Engineer: The binder is a nanobody, and the target is a phage protein, or possibly one domain of it.

Target sequence: MKLPTLDELRQQCRIDTEHEDDILLGYLSAAKEKASNYLNRTLYEENVPNDDPNGIEITPVIKLALMLAVGFWYDTRELKKIPQGFYELLSDYRISPMRAK

Starting design: QVQLVESGGGSVQPGGSLRLSCVVSGYTYSVRAMGWFRQVPGKGLEWVSGILWNSGNTYYADSVKGRFTISQDNAKNTVYLQMNSLKPEDTAMYYCAAYVLEPEPNDLYFYWGKGTQVTVSS

The two are predicted to dock like this:
């Protein structure tokens, strides 16, 4: 799936103007980084490159988690917190330690 | 205090349909999203579907896409899961979940219902 768009982020946050687009994109970037770090995977909107086999295409639940996080930070302005349930949504896609050995 | 009450579970033959309902109450701020998880005995929780409350945008796990439909009634703080073309592998305990923004301490809380059993068998 594609990343959340500015139109979708404005709708999530009930914003009528483009005045806060830069802050919304900043929150989206932070949400992507938190998700990517938790998953141990780079998020891709489409095909995962062959040279990044641990990458993941954005799934519906990943997009949902990003939308919730942006909405949370917009409502609370508490950037140091992670909303409860964010990692629970992502947990099924987390790369386990190497099948290792 | 936040409470989630599921209903609509039961037994059905393969190919049948069920409609689950979940009502959230007891919150003082706003519901931001609702969704459904399920658990087969001996396995972890599986996310099934979610809906963003403000936009009505819906999301589905690949395993249920095209068969299940999530919807909302904003006036009643209720989410529905219409489950069509049910298969034996859909047999699970289905849990409603709600993401509620609370002003103190300004957090998005994640609440669970007690679950409703869905059994698909011939």
């Amino acid at each position: 799936m594609k990343l959340p768009t500015l139109d979708e982020l404005r709708q999530q946050c009930r914003i009528d103007t483009e005045h806060e687009d830069d802050i919304l994109l900043g929150y989206l970037s932070a949400a992507k980084e938190k998700a990517s770090n938790y998953l141990n995977r780079t998020l891709y909107e489409e095909n995962v490159p062959n040279d990044d086999p641990n990458g993941i295409e954005i799934t519906p639940v990943i997009k949902l988690a990003l939308m919730l996080a942006v909405g949370f930070w917009y409502d609370t302005r508490e950037l140091k917190k992670i909303p409860q349930g964010f990692y629970e949504l992502l947990s099924d896609y987390r790369i386990s330690p190497m099948r290792a050995k | 205090q936040v409470q989630l009450v599921e209903s609509g579970g039961g037994s059905v033959q393969p190919g049948g349909s069920l409609r689950l309902s979940c009502v959230v109450s007891g919150y003082t701020y706003s519901v931001r999203a609702m969704g459904w998880f399920r658990q087969v005995p001996g396995k972890g929780l599986e996310w099934v579907s979610g809906i963003l409350w403000n936009s009505g945008n819906t999301y589905y796990a690949d395993s249920v896409k095209g068969r299940f439909t999530i919807s909302q009634d904003n006036a009643k703080n209720t989410v529905y899961l219409q489950m069509n073309s049910l298969k034996p592998e859909d047999t699970a305990m289905y849990y409603c979940a709600a993401y509620v923004l609370e002003p103190e301490p300004n957090d998005l809380y994640f609440y669970w219902g007690k679950g409703t059993q869905v059994t698909v068998s011939s």

How does the nanobody sit?

Analyst: Every structure and effect on binding here is a prediction, presumably a reasonable guess, and none is measured. Numbering runs sequentially along each chain, without an antibody scheme.

The binder covers a mostly helical surface. Framework W47 and CDR2 residues L52 and Y59 gather around target L64, while N54 and S55 reach target Q11, Q12 and R14. In CDR1, R32 forms a salt bridge with target D75. In CDR3, Y99, L101 and L108 between them cover target L68 and F72, and F110 rests on target Q84 and G85.

Engineer: What comes of N to S at position 106, in CDR3?

Analyst: Predicted affinity holds about level, so N106 stays. Serine keeps the contact with target T76 and adds a hydrogen bond from its backbone to target K81. Binder D107 gains a salt bridge with K81, but L108 loses contacts with target F72 and Q84. These changes may cancel.

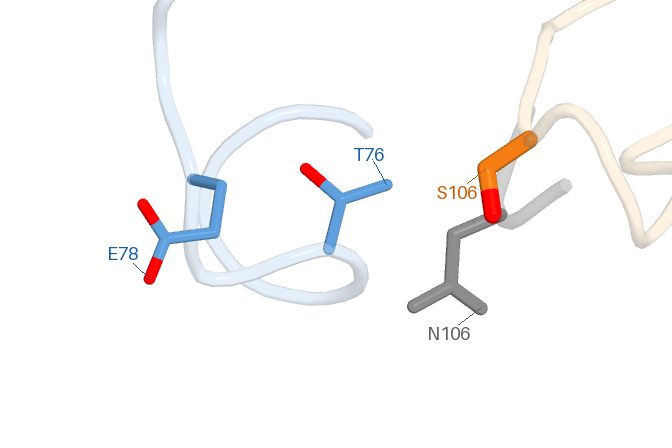
N to S at position 106 near target T76 and E78, with the old side chain gray, the new one orange and target residues blue. In every panel, a dashed line is a polar contact in that particular model; the text goes by what most predictions agree on, which may be fewer bonds.

Engineer: And G to T at position 50, in CDR2, with L to F at position 101, in CDR3?

Analyst: Computed binding goes down. G50 only grazes target L64, while L101 lies against target F72 and D75. Both replacements add bulk, so crowding is plausible, but the variant has no reliable pose and neither mutation can be blamed alone.

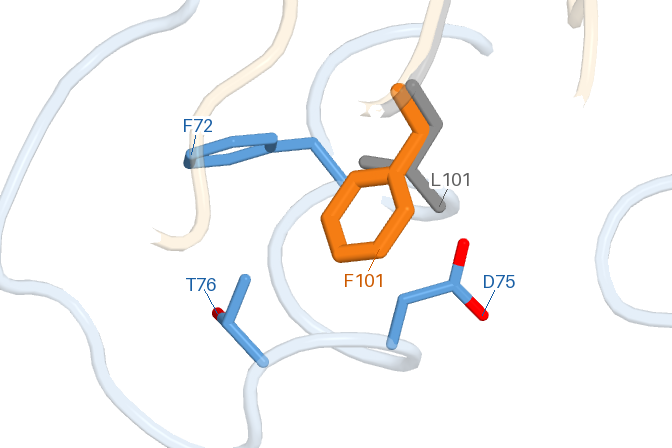
L to F at position 101, with target F72, D75 and T76.

Engineer: What about L to V at position 101 by itself?

Analyst: That is expected to reduce affinity. The pose is uncertain, but valine is shorter and branches closer to the backbone, so it may not reach target F72 as leucine does.

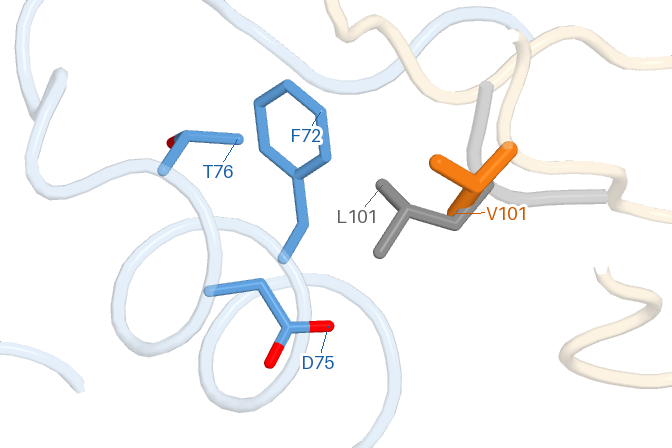
L to V at position 101, with target F72, D75 and T76.

Engineer: The next round pairs Y to E at position 99 with D to I at position 107, both in CDR3.

Analyst: Predicted affinity decreases. In the working design, Y99 covers target L68, G85 and L89, and D107 touches target F72. Burying a carboxylate between leucines would probably be costly, though with two mutations and no dependable pose, that remains an inference.

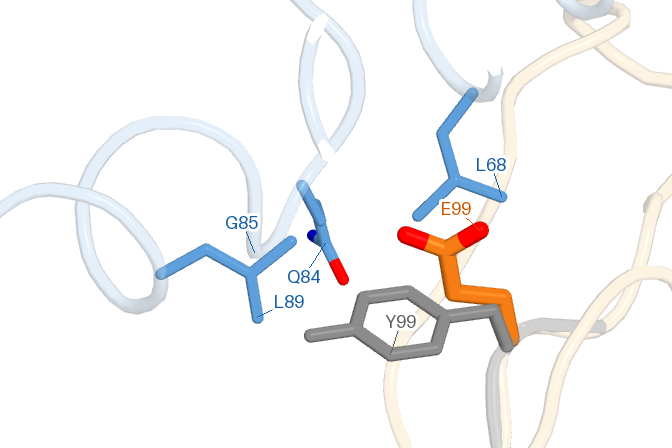
Y to E at position 99, laid onto the earlier pose, with target L68, Q84, G85 and L89.

Engineer: How does L to Y at position 52, in CDR2, fare?

Analyst: Computed binding goes down. L52 nestles among target Q12, L64, M67 and L68. Tyrosine cannot be placed with confidence, and its ring and hydroxyl may fit this largely nonpolar site poorly.

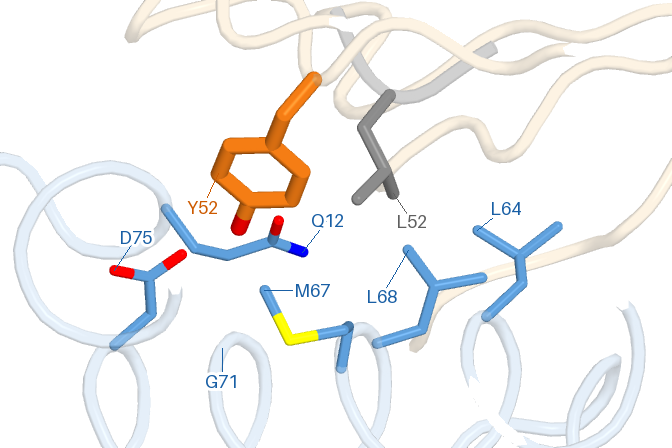
L to Y at position 52, with target residues including Q12, L64, M67 and L68.

Engineer: And L to N at position 52?

Analyst: It too is expected to reduce affinity, with no trustworthy pose. Asparagine is close to leucine in size but polar, which suggests that target L64, M67 and L68 need a hydrophobic partner.

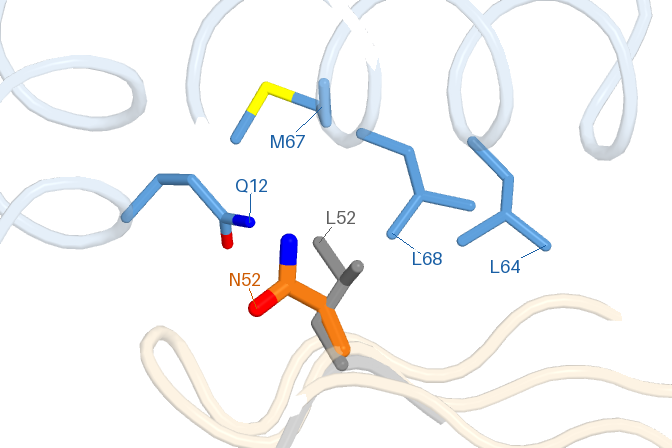
L to N at position 52, laid onto the earlier pose, with target Q12, L64, M67 and L68.

Engineer: What does S to T at position 55 do in the same loop?

Analyst: Computed binding is essentially unchanged, and serine is kept. Both small hydroxyl side chains rest against target Q11, so the extra methyl seems tolerated without adding anything.

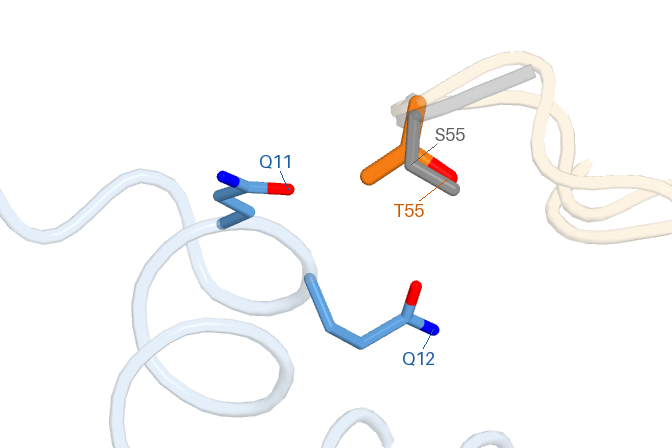
S to T at position 55, with target Q11 and Q12.

Engineer: Next is Y to W at position 59, also in CDR2.

Analyst: Predicted affinity decreases. Y59 lies across target P60, K63 and L64. The broader indole may not fit that stretch of helix, but there is no reliable pose to confirm it.

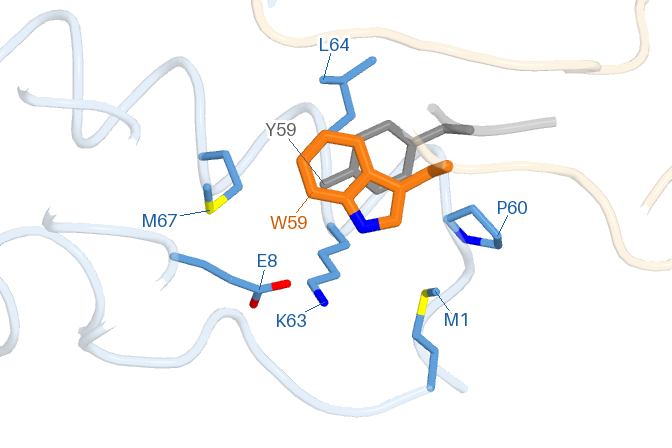
Y to W at position 59, with target residues including P60, K63 and L64.

Engineer: Back in CDR3, what about D to K at position 107?

Analyst: The charge reversal is expected to reduce affinity. D107 touches target F72 and lies within reach of target K81, so lysine might meet repulsion. Its own placement is unresolved.

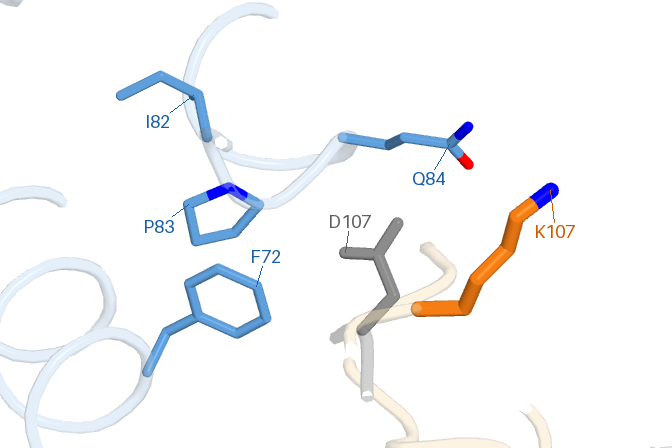
D to K at position 107, with target F72, I82, P83 and Q84.

Engineer: And P to S at position 105 with N to V at position 106?

Analyst: Computed binding goes down. The backbone of P105 hydrogen bonds to target K81, and N106 touches target T76. Losing proline's rigidity or adding a branched nonpolar residue could disturb CDR3, but the pose is uncertain and the two effects cannot be separated.

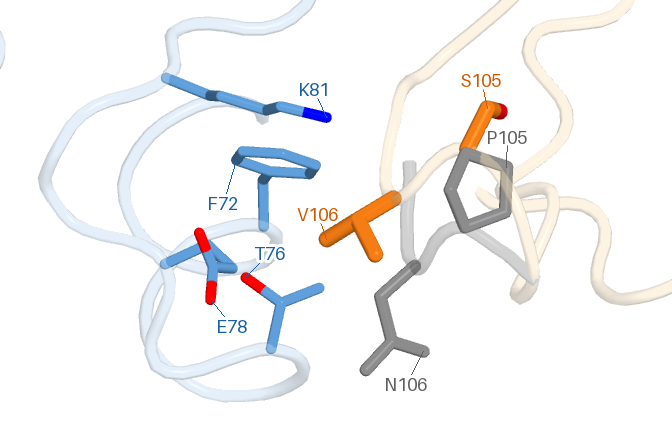
P to S at position 105 and N to V at position 106, with target F72, T76, E78 and K81.

Engineer: What happens with N to F at position 57, in CDR2?

Analyst: Predicted affinity increases, and this becomes the working design. Asparagine only brushes target E8 and Q11, whereas phenylalanine lies against both and reaches target M67. The ring probably fills unused space at the edge of the hydrophobic patch. Nearby, binder S55 gains a hydrogen bond to target Q12 as N54 loses its bond to that residue's backbone.

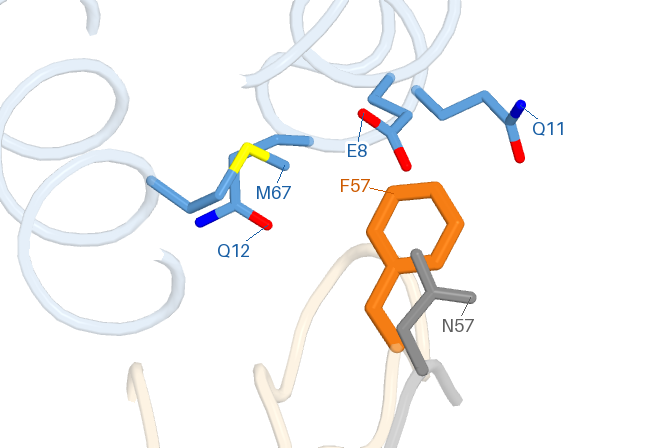
N to F at position 57, with target E8, Q11, Q12 and M67.

Engineer: With F57 in place, how about L to F at position 52?

Analyst: Computed binding goes down sharply, and no dependable pose emerges. Phenylalanine is hydrophobic like leucine, so shape is the likely problem. Taken with the tyrosine result, this suggests that the space among target Q12, L64, M67 and L68 does not suit a ring.

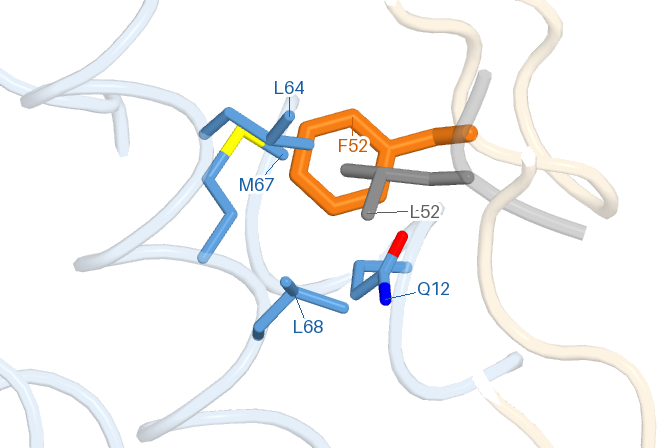
L to F at position 52, with target Q12, L64, M67 and L68.

Engineer: And Y to N at position 109, in CDR3?

Analyst: Predicted affinity hardly moves, so tyrosine stays. In this background either residue only skims target Q84, suggesting that the ring contributes little. Binder L52 loses its contact with target L68 at no evident cost.

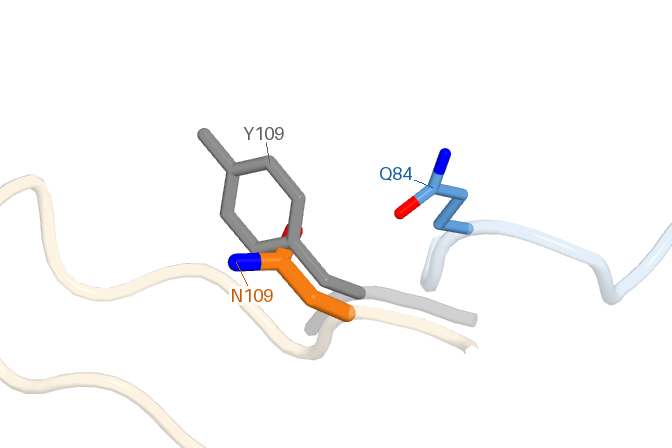
Y to N at position 109, with target Q84.

Engineer: This round combines N to V at position 54, in CDR2, with L to E at position 108, in CDR3.

Analyst: The pair is expected to reduce affinity. Valine still touches target R14 but loses asparagine's hydrogen bond to it. Glutamate hydrogen bonds to the backbone of target Q84 and G85, yet gives up leucine's contacts with target L68 and F72. Binder Y99 also leaves target L89, though it gains P83. Lost hydrophobic packing may outweigh the new bonds, but either mutation could be responsible.

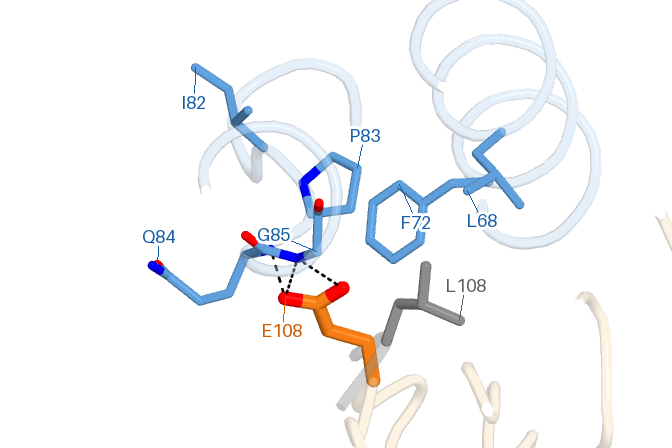
L to E at position 108, with target residues including L68, F72, Q84 and G85.

Engineer: What about F to R at position 110, in CDR3?

Analyst: Computed binding goes up, and R110 joins F57 in the working design. Phenylalanine rests on target G85, while arginine reaches target E88 and forms a salt bridge, a likely source of the gain. Binder N106 also gains hydrogen bonds to target E78 and K81, while D107 loses the salt bridge to K81 that appears with F57.

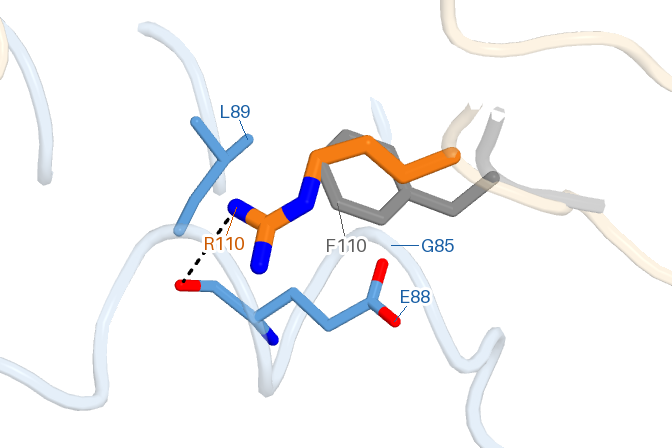
F to R at position 110, with target G85, E88 and L89.

Engineer: Then D to G at position 107?

Analyst: Computed binding stays about the same, and glycine is not adopted. Aspartate touches target K81 and hydrogen bonds to the backbone of target Q84, whereas glycine merely grazes target F72. Binder L108 picks up a backbone hydrogen bond with Q84, which may compensate.

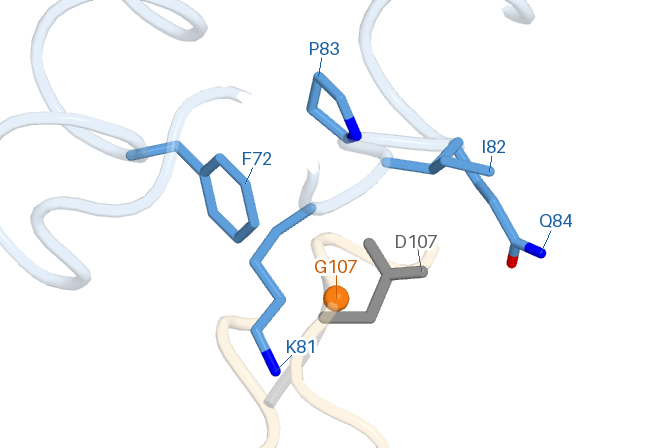
D to G at position 107, with target residues including F72, K81 and Q84.

Engineer: How about L to G at position 101 together with N to F at position 106?

Analyst: Predicted affinity decreases greatly, and the pose shifts. Glycine retains almost none of leucine's packing against target F72 and T76. Phenylalanine finds no stable contact to replace asparagine's hydrogen bonds to target E78 and K81, and binder L108 also comes off F72. CDR3 appears to lose two supports at once, though each mutation's share is unknown.

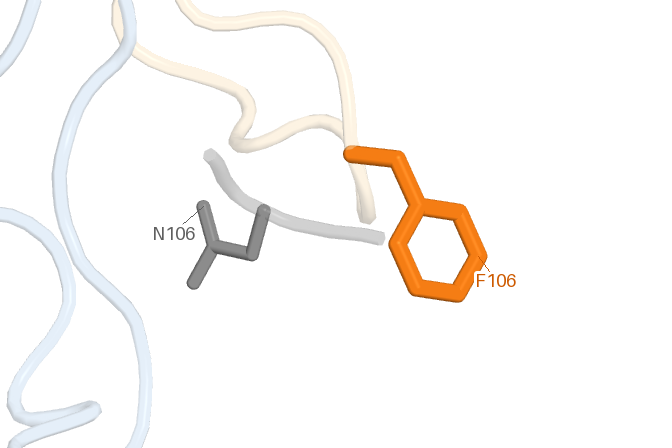
N to F at position 106, with the old binder laid onto the new pose and no target residue close enough to draw.

Engineer: What follows from D to E at position 107 with Y to K at position 109?

Analyst: Together they are expected to enhance affinity, and both enter the working design. Glutamate keeps the hydrogen bond to the backbone of target Q84 but drops the contact with target K81. Lysine just brushes Q84, where tyrosine by now has no steady contact. Binder L101 and P105 each lose a contact too, so the contacts do not explain the gain, and neither mutation can take the credit alone.

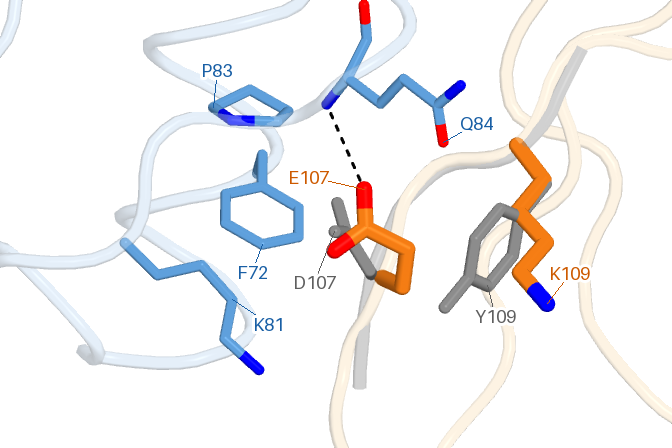
D to E at position 107 and Y to K at position 109, with target F72, K81, P83 and Q84.

Engineer: And L to F at position 108?

Analyst: Computed binding goes down. Phenylalanine meets target L68, F72 and P83 just as leucine does, but the backbone hydrogen bond with target G85 disappears. The larger ring may push the loop slightly out of line.

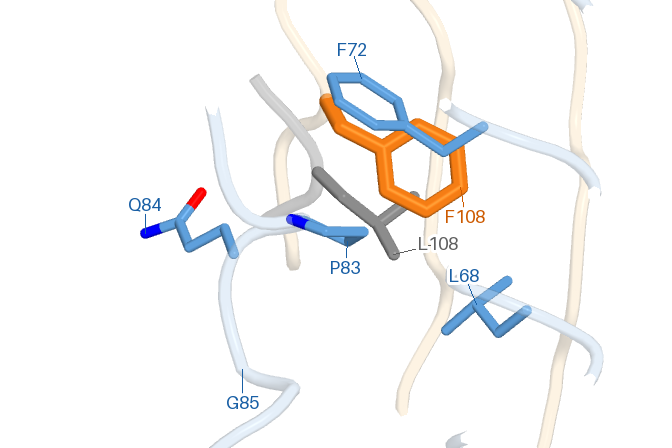
L to F at position 108, with target L68, F72, P83, Q84 and G85.

Engineer: Which design comes out best overall?

Analyst: The one with N to F at position 57, D to E at position 107, Y to K at position 109 and F to R at position 110. Its predicted affinity is far above that of the starting design, and its interface is modelled with confidence.

Final design: QVQLVESGGGSVQPGGSLRLSCVVSGYTYSVRAMGWFRQVPGKGLEWVSGILWNSGFTYYADSVKGRFTISQDNAKNTVYLQMNSLKPEDTAMYYCAAYVLEPEPNELKRYWGKGTQVTVSS

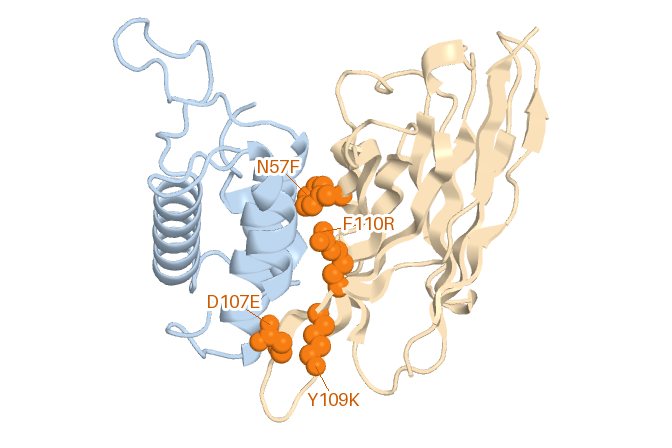
The whole final complex, with the target pale blue, the binder pale orange and side chains that differ from the start as orange spheres.

Engineer: So what does this target want from a binder?

Analyst: The predictions favor closely fitted hydrophobic cover over target L64, M67, L68 and F72. That means leucine at binder positions 52, 101 and 108, flanked by the aromatic residues W47, Y59 and Y99, though W47 is untested and Y99 changes only in a pair. At the edges, they favor a ring at position 57 reaching target M67, a positive side chain at 110 facing target E88, and a small polar residue at 106. Glutamate at 107 and lysine at 109 are favored as a pair, and 55 accepts serine or threonine.

They disfavor rings or asparagine at 52, larger rings at 59, phenylalanine at 108, a shorter side chain at 101 and lysine at 107. Acidic residues at 99 or 108, against the hydrophobic patch, also look unfavorable, although that evidence comes only from paired mutations.